Engineer: The target is adenosylmethionine decarboxylase from Gammaproteobacteria: MDDFGYHTIWDITGADARLLKDAPALHDFFLSTLQRSRFTVLDHLTHKFNAGGEGVTGLYLLSESHLSYHTYPESHYISIDIYTCGSNNLSINEGIRGFFGGDVKVKSRTLLRGSNVVVTTEVENETCQ

The starting nanobody, numbered sequentially along its chain, is: QVQLVESGGGLVQSGDSLRLSCTASGRPVSSFILGWYRQAPGKRRELVADILGPAFTNYADSVKGRFTISRDNTKDTVYLQMNSLKPEDTAVYYCNAGRLATKEDYWGKGTQVTVSS

Computed backbone of the complex, before any changes:
Amino acid sequence: MDDFGYHTIWDITGADARLLKDAPALHDFFLSTLQRSRFTVLDHLTHKFNAGGEGVTGLYLLSESHLSYHTYPESHYISIDIYTCGSNNLSINEGIRGFFGGDVKVKSRTLLRGSNVVVTTEVENETCQ
Amino acid sequence: QVQLVESGGGLVQSGDSLRLSCTASGRPVSSFILGWYRQAPGKRRELVADILGPAFTNYADSVKGRFTISRDNTKDTVYLQMNSLKPEDTAVYYCNAGRLATKEDYWGKGTQVTVSS
């Protein structure tokens, strides 16, 4: 009956390139954030690219959703998306500035998903700056 | 191998402040989750606070607003500032350094904090 979900994406700029290359630290951040939240992590994959800017891609399979991220150290940029089949897609916001630094710029957008969504709605959410 | 040494414990009165320090040696711990746990007599060890990166912190509900965790990676040291101490805060406080990615887990020997009324 209830197949509503929230697909929120974050674009974070101004992040320290060393953190964006550090696959173990990124894993610890995302896993800690998910474990402190209502999400149950079923499995994960992480890959560090050895070409270009040494970016990292991570994926987390959650019991009702997923989280993914891609880092671009050469651009000081990380993209994060969370798709949830439920109520709370905001738990990651609490940790973003604590881990990536208070000076990063964070932009977010949320899409509503579900078989009964009859009106396309896009809402731009800016958590700071 | 990481060795952790706590300091700063002692006997204080209710309402006082204490600052605990924990210094790591053997390896740099800048990428580790650093934390403070405590164990009162007859109770299980419980998380007080932890920190990952510069300021990604988590606190037990019982200490929020009174305790502050911080770290100085140039000294491989984690701190716990404990304000407005209560008799219920009486425990042995343990320093922990861990990494989820590698399942590494290191503990100090603990420092006693006693808060009298």

Analyst: All structures and effects on binding here are a model's predictions, presumably reasonable but not measured.

Engineer: Round 1 makes R99K/L100T in the binder's CDR3. Arg99 grazes the target's Asp22, Pro24, Ala25 and Asp28. Leu100 lies against the target's Asp28 and Leu31, with a backbone hydrogen bond to Asp28. What happens?

Analyst: The pair is disfavored by the calculation, with no reliable placement on the target. Both side chains get shorter, but either could be responsible. The starting design remains the template, our best so far.

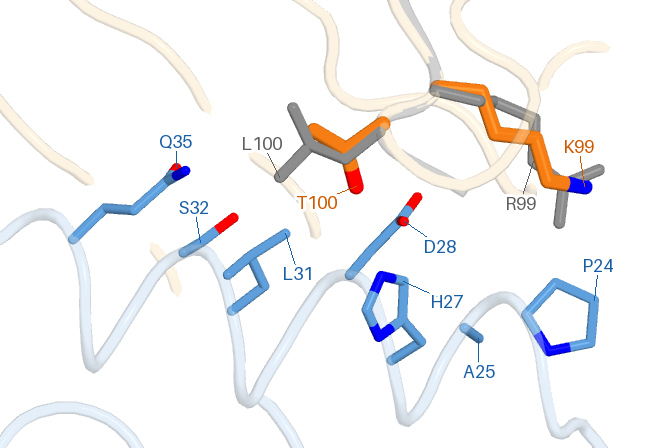
R99K/L100T is overlaid on the template's pose near target Pro24, Asp28 and Leu31, with old side chains gray, new ones orange and target residues blue. Only one of the repeated predictions is pictured each time, with dashes for its possible hydrogen bonds; only those that persist from model to model count as bonds in the text.

Engineer: Round 2 is L52Y/T57Q, in CDR2. Leu52 nestles against the target's Asp28, Phe29 and Phe99, while Thr57 only brushes its Arg36.

Analyst: This is expected to hurt, and the pose is uncertain. Tyrosine may be too bulky for the space beside two phenylalanines, though Gln57 could also contribute.

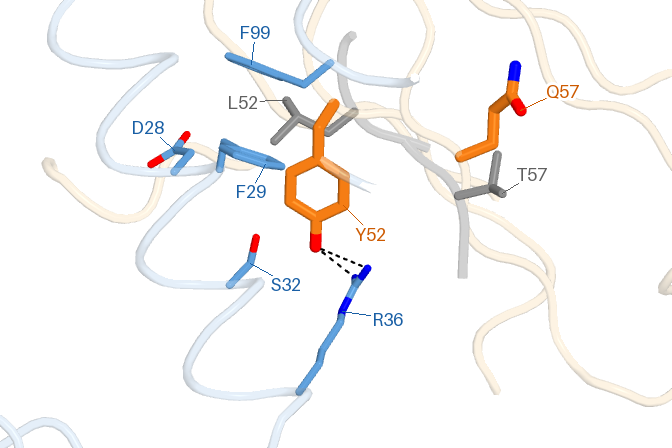
L52Y/T57Q is shown with target Asp28, Phe29, Arg36 and Phe99.

Engineer: Round 3 tries A55Q alone. This CDR2 alanine rests on the target's Gly98, and their backbones share a hydrogen bond.

Analyst: It comes out behind in the prediction, without a trustworthy pose. The two backbones approach closely near the end of a target helix, which probably leaves a long side chain poorly accommodated.

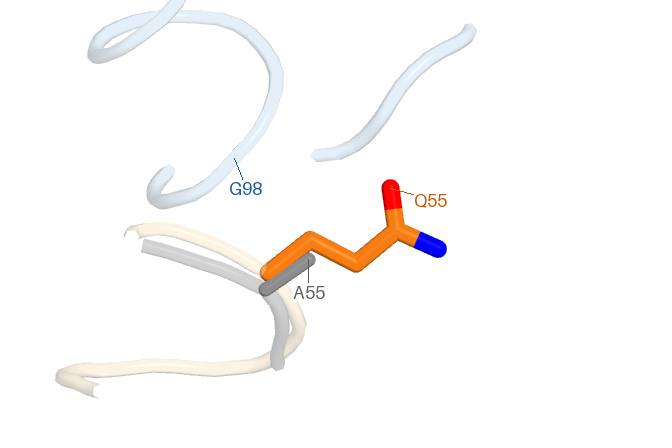
A55Q is shown beside target Gly98.

Engineer: What about D50R/L100Y in round 4? Asp50, in CDR2, forms a salt bridge with the target's Arg36, and Leu100 sits on its Asp28 and Leu31.

Analyst: The variant is expected to be a weaker binder, and the model cannot place it with confidence. Arginine would put a positive charge near the target's Arg36, a plausible penalty that can't be separated from the added bulk of Tyr100.

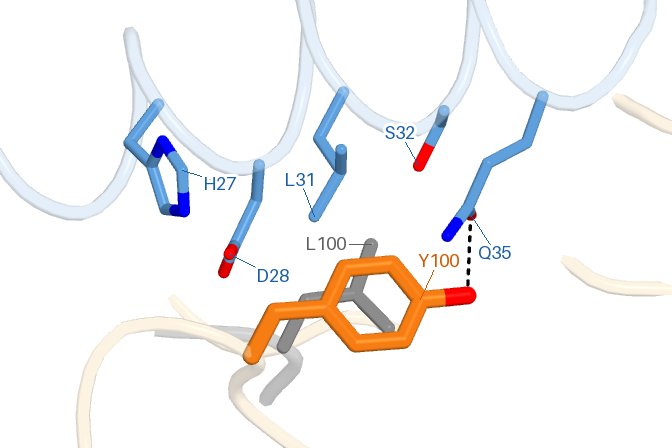
L100Y is shown near target His27, Asp28 and Leu31.

Engineer: Round 5 pairs N58S/L100A. Asn58, in CDR2, leans on the target's Arg36, and Leu100 again starts against Asp28 and Leu31.

Analyst: These are disfavored by the calculation too, and no dependable pose emerges. Trimming both side chains may give up useful contact surface. The template is still the starting design.

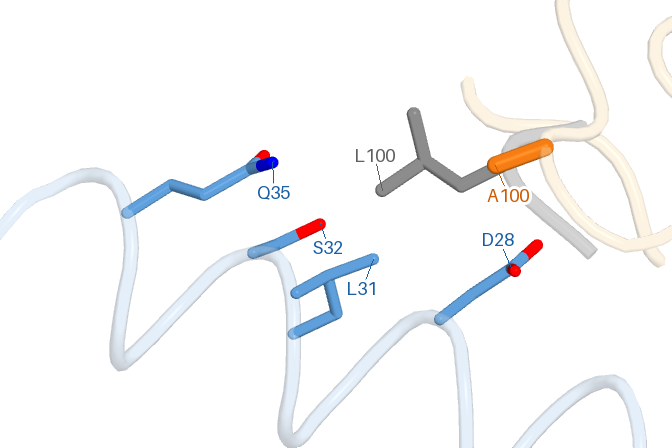
L100A is overlaid on the template's pose near target Asp28 and Leu31.

Engineer: Round 6 is P54V. The CDR2 proline touches only the target's Phe99.

Analyst: It comes out far ahead in the prediction and becomes the template. Val54 makes a backbone-to-backbone hydrogen bond with the target's Phe99 and contacts its Phe99, Phe100 and Gly101. Proline has no backbone NH to donate, so valine probably lets the loop bond to an exposed carbonyl at the helix end while keeping a compact, hydrophobic side chain there.

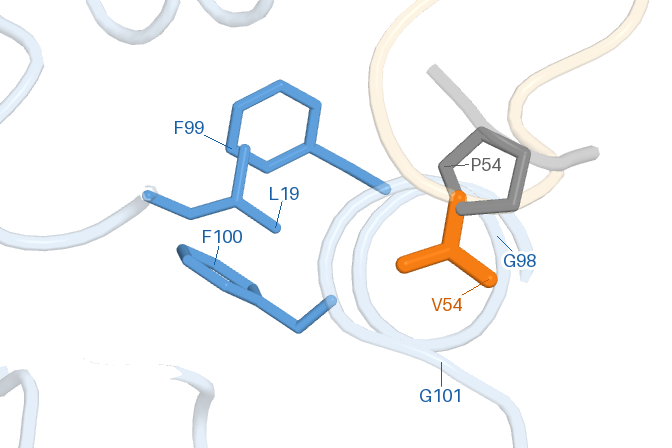
P54V is shown with target Phe99, Phe100 and Gly101.

Engineer: Round 7 puts L52F/A55M on that template. Leu52 contacts the target's Asp28, Phe29 and Phe99, and Ala55 has its backbone bond to Gly98.

Analyst: The calculation strongly disfavors this pair and finds no convincing pose. Neither substitution is isolated, but enlarging these positions also loses in rounds 2 and 3, which suggests a tight fit around CDR2.

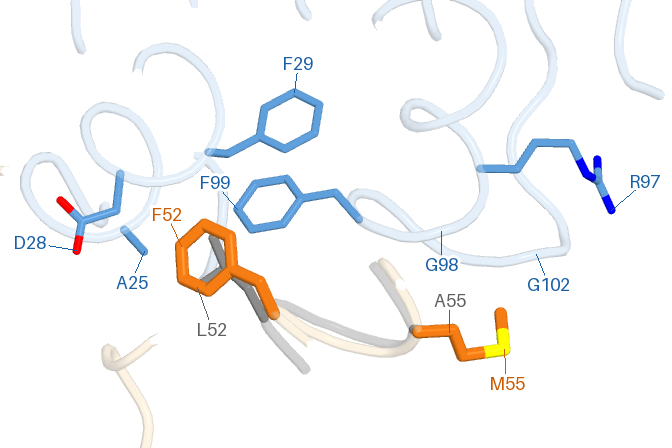
L52F/A55M is shown near target Asp28, Phe29, Gly98 and Phe99.

Engineer: Round 8 brings D50F/L100N. Asp50 is paired with the target's Arg36, while Leu100 touches its Asp28 and bonds to it through the backbone.

Analyst: That is expected to hurt badly, and the pose is unresolved. Phenylalanine cannot form the salt bridge, so both replacements of Asp50 remove a favorable charge pair. Each comes with a change at binder position 100, however, so the blame is uncertain.

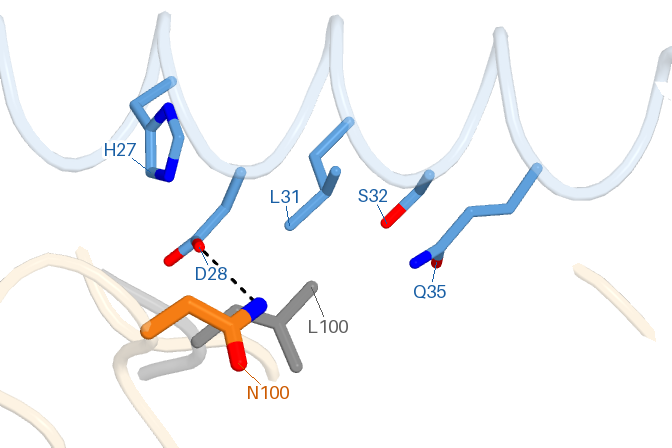
L100N is shown near target His27, Asp28 and Leu31.

Engineer: Round 9 is R99H/L100H. In this template Arg99 lies against the target's Pro24, and Leu100 against its Asp28.

Analyst: The variant falls far behind in the prediction, with no reliable placement. Two rigid rings may fit poorly against this helix, and losing arginine's charge near the target's aspartates could matter as well.

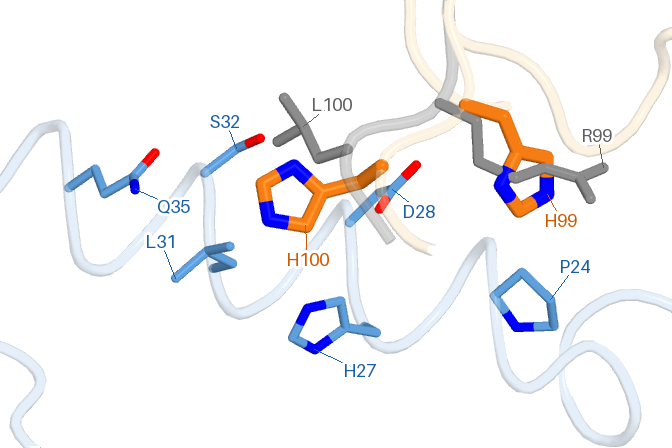
R99H/L100H is overlaid on the template's pose near target Pro24, His27 and Asp28.

Engineer: Round 10 tries A55S, at the alanine whose backbone bonds to the target's Gly98.

Analyst: The prediction is essentially unchanged, so the template keeps alanine. Ser55 preserves the backbone bond and adds one from its hydroxyl to the backbone of the target's Gly98. Serine seems small enough to fit, but the new bond may only repay the cost of taking the hydroxyl out of water.

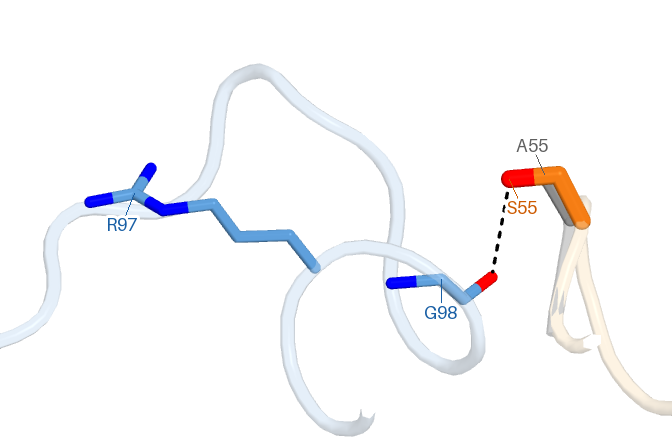
A55S is shown beside target Arg97 and Gly98.

Engineer: Round 11 combines A55S/L100T. Ala55 has that bond to the target's Gly98, and Leu100 has its contact and backbone bond with Asp28.

Analyst: This is favored by the calculation, and both substitutions enter the template. Ser55 bonds as in round 10. Thr100 keeps the backbone bond, adds a side-chain hydrogen bond to the target's Asp28 and touches its His27, although the binder's Ala101 loses its own backbone bond to Asp28.

Since A55S alone is neutral, threonine probably supplies the gain by offering the carboxylate a hydroxyl that leucine lacks. L100T also appears in the losing pair of round 1, but there it comes with Lys99 and Pro54, so its value may depend on context.

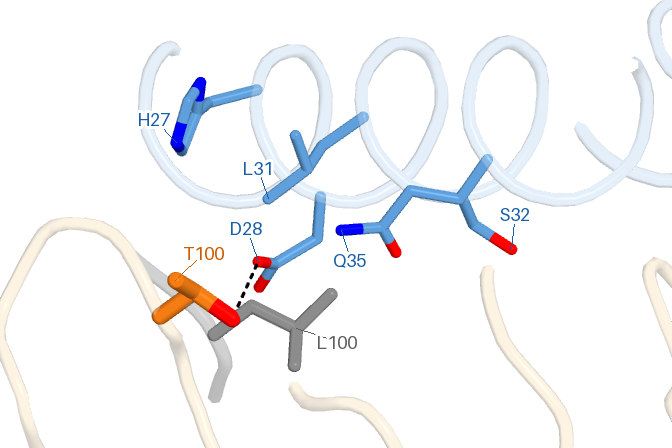
L100T is shown with target His27, Asp28 and Leu31.

Engineer: Round 12 moves to CDR1 with S31R. The binder's Ser31 makes only glancing contact with the target's Asp22 and Ala25.

Analyst: It is expected to be a much weaker binder, and its pose is doubtful. An arginine near an aspartate could form a salt bridge, but that takes suitable space and geometry. Crowding or repulsion from the target's nearby Arg18 is possible, though the contacts don't settle it.

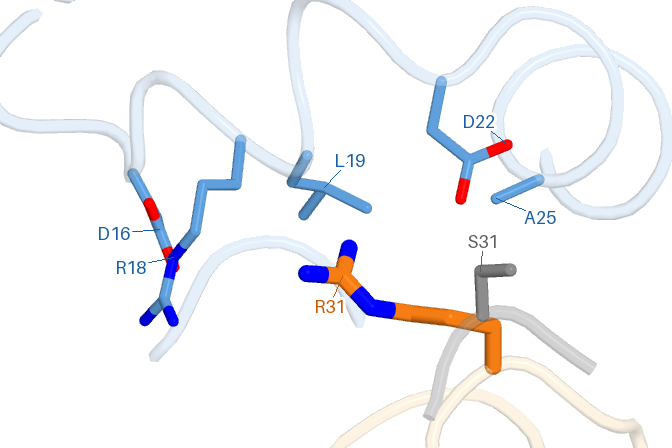
S31R is shown near target Arg18, Asp22 and Ala25.

Engineer: Round 13 is N58Q/A101T. Asn58 rests on the target's Arg36, and Ala101, in CDR3, on its Pro24.

Analyst: Together they are expected to help, and both are carried into the template. Gln58 still lies against the target's Arg36, while Thr101 now meets His27 in place of Pro24. Slightly larger polar side chains may fit these edges better, but neither shows a new hydrogen bond, and neither can be credited alone.

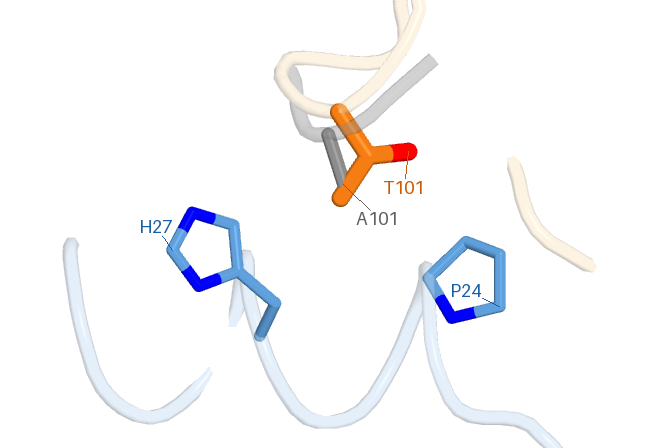
A101T is shown with target Pro24 and His27.

Engineer: Round 14 tests F56L in CDR2. Phe56 contacts the target's Phe29, Ser32, Arg36, Gly95, Gly98 and Phe99, and bonds backbone to backbone with Gly98.

Analyst: Leucine comes out far behind in the prediction. It keeps the backbone bond and the contacts with the target's Phe29, Gly98 and Phe99, but no longer reaches Ser32, Arg36 or Gly95. The broad ring apparently fills the space between two helices in a way that a smaller hydrophobic group cannot.

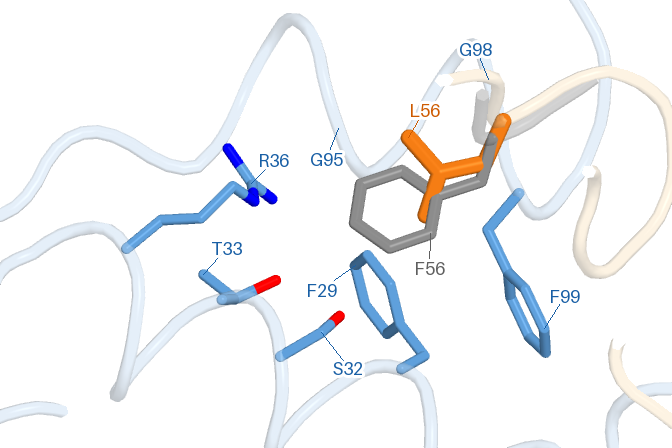
F56L is shown among target Phe29, Ser32, Arg36, Gly95, Gly98 and Phe99.

Engineer: Round 15 makes V54P/F56M. Val54 bonds to the backbone of the target's Phe99 and touches Phe99, Phe100 and Gly101, while Phe56 occupies that space between the helices.

Analyst: The pair is heavily disfavored by the calculation, with no credible pose. Proline undoes the substitution from round 6, and methionine, like leucine, lacks the ring. Both probably cost something, in unknown proportions.

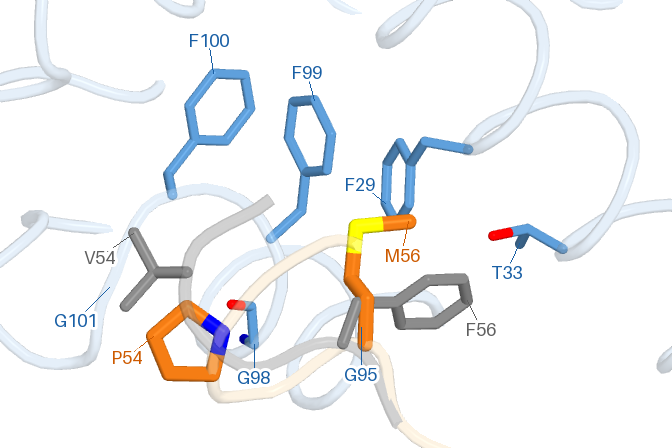
V54P/F56M is overlaid on the template's pose near target Phe29, Gly98, Phe99 and Phe100.

Engineer: Round 16 is I33H. The binder's Ile33, in CDR1, sits against the target's Asp28.

Analyst: This is expected to hurt, so isoleucine stays. His33 hardly reaches the target's Asp28. Histidine can bond to a carboxylate in principle, but here it seems to give up a snug contact without gaining such a bond.

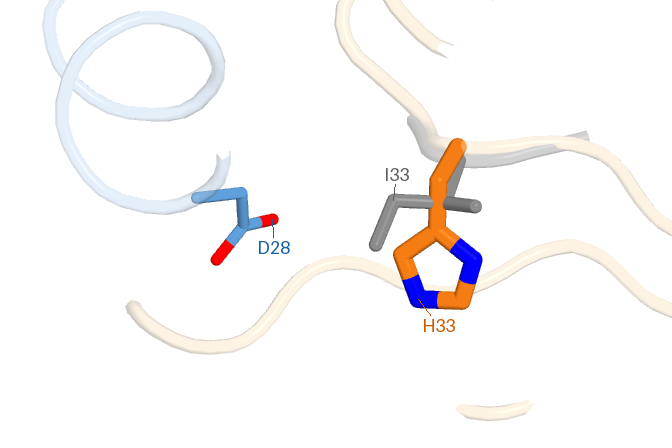
I33H is shown beside target Asp28.

Engineer: Round 17 tries S55I. Ser55 bonds to the backbone of the target's Gly98 through both its own backbone and its hydroxyl.

Analyst: The variant is expected to be a far weaker binder, and the model cannot settle on a pose. Losing the hydroxyl is unlikely to explain that, since alanine does about as well as serine. Branched bulk is the likelier problem, consistent with the losses involving glutamine and methionine here.

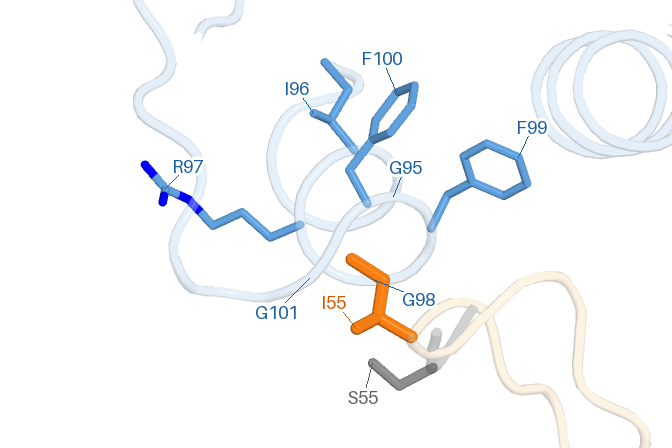
S55I is overlaid on the template's pose near target Arg97, Gly98 and Phe99.

Engineer: Which design is best overall?

Analyst: The template from round 13, carrying P54V/A55S/N58Q/L100T/A101T. It comes out far ahead of the starting design in the prediction, with a confidently modelled interface.

Its sequence is: QVQLVESGGGLVQSGDSLRLSCTASGRPVSSFILGWYRQAPGKRRELVADILGVSFTQYADSVKGRFTISRDNTKDTVYLQMNSLKPEDTAVYYCNAGRTTTKEDYWGKGTQVTVSS

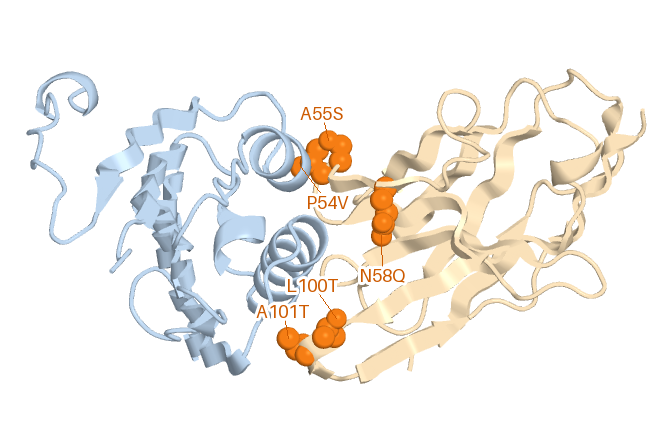
The whole final complex is shown with the target pale blue, the binder pale orange and side chains that differ from the start as orange spheres.

Engineer: So what does this target want from a binder?

Analyst: The predictions favor a CDR2 fitted closely around the target's Phe29, Gly98 and Phe99. On the binder, that means valine at 54 with its backbone free to hydrogen bond, a small alanine or serine at 55, and phenylalanine's ring at 56. Leucine suits 52, where aromatics lose, though only in paired substitutions.

Along the target's helix from Pro24 to Arg36, they favor the binder's Ile33 against Asp28 and a threonine at 100 that can hydrogen bond to it. Gln58 by the target's Arg36 and Thr101 by its His27 are favored as a pair. Keeping the binder's Asp50 and Arg99 is prudent but less certain: neither is changed alone, and the Asp50 salt bridge is not among the best design's modelled contacts.

The binder changes to avoid, by these predictions, are proline at 54, bulk at 55, loss of the ring at 56, arginine at 31 and histidine at 33.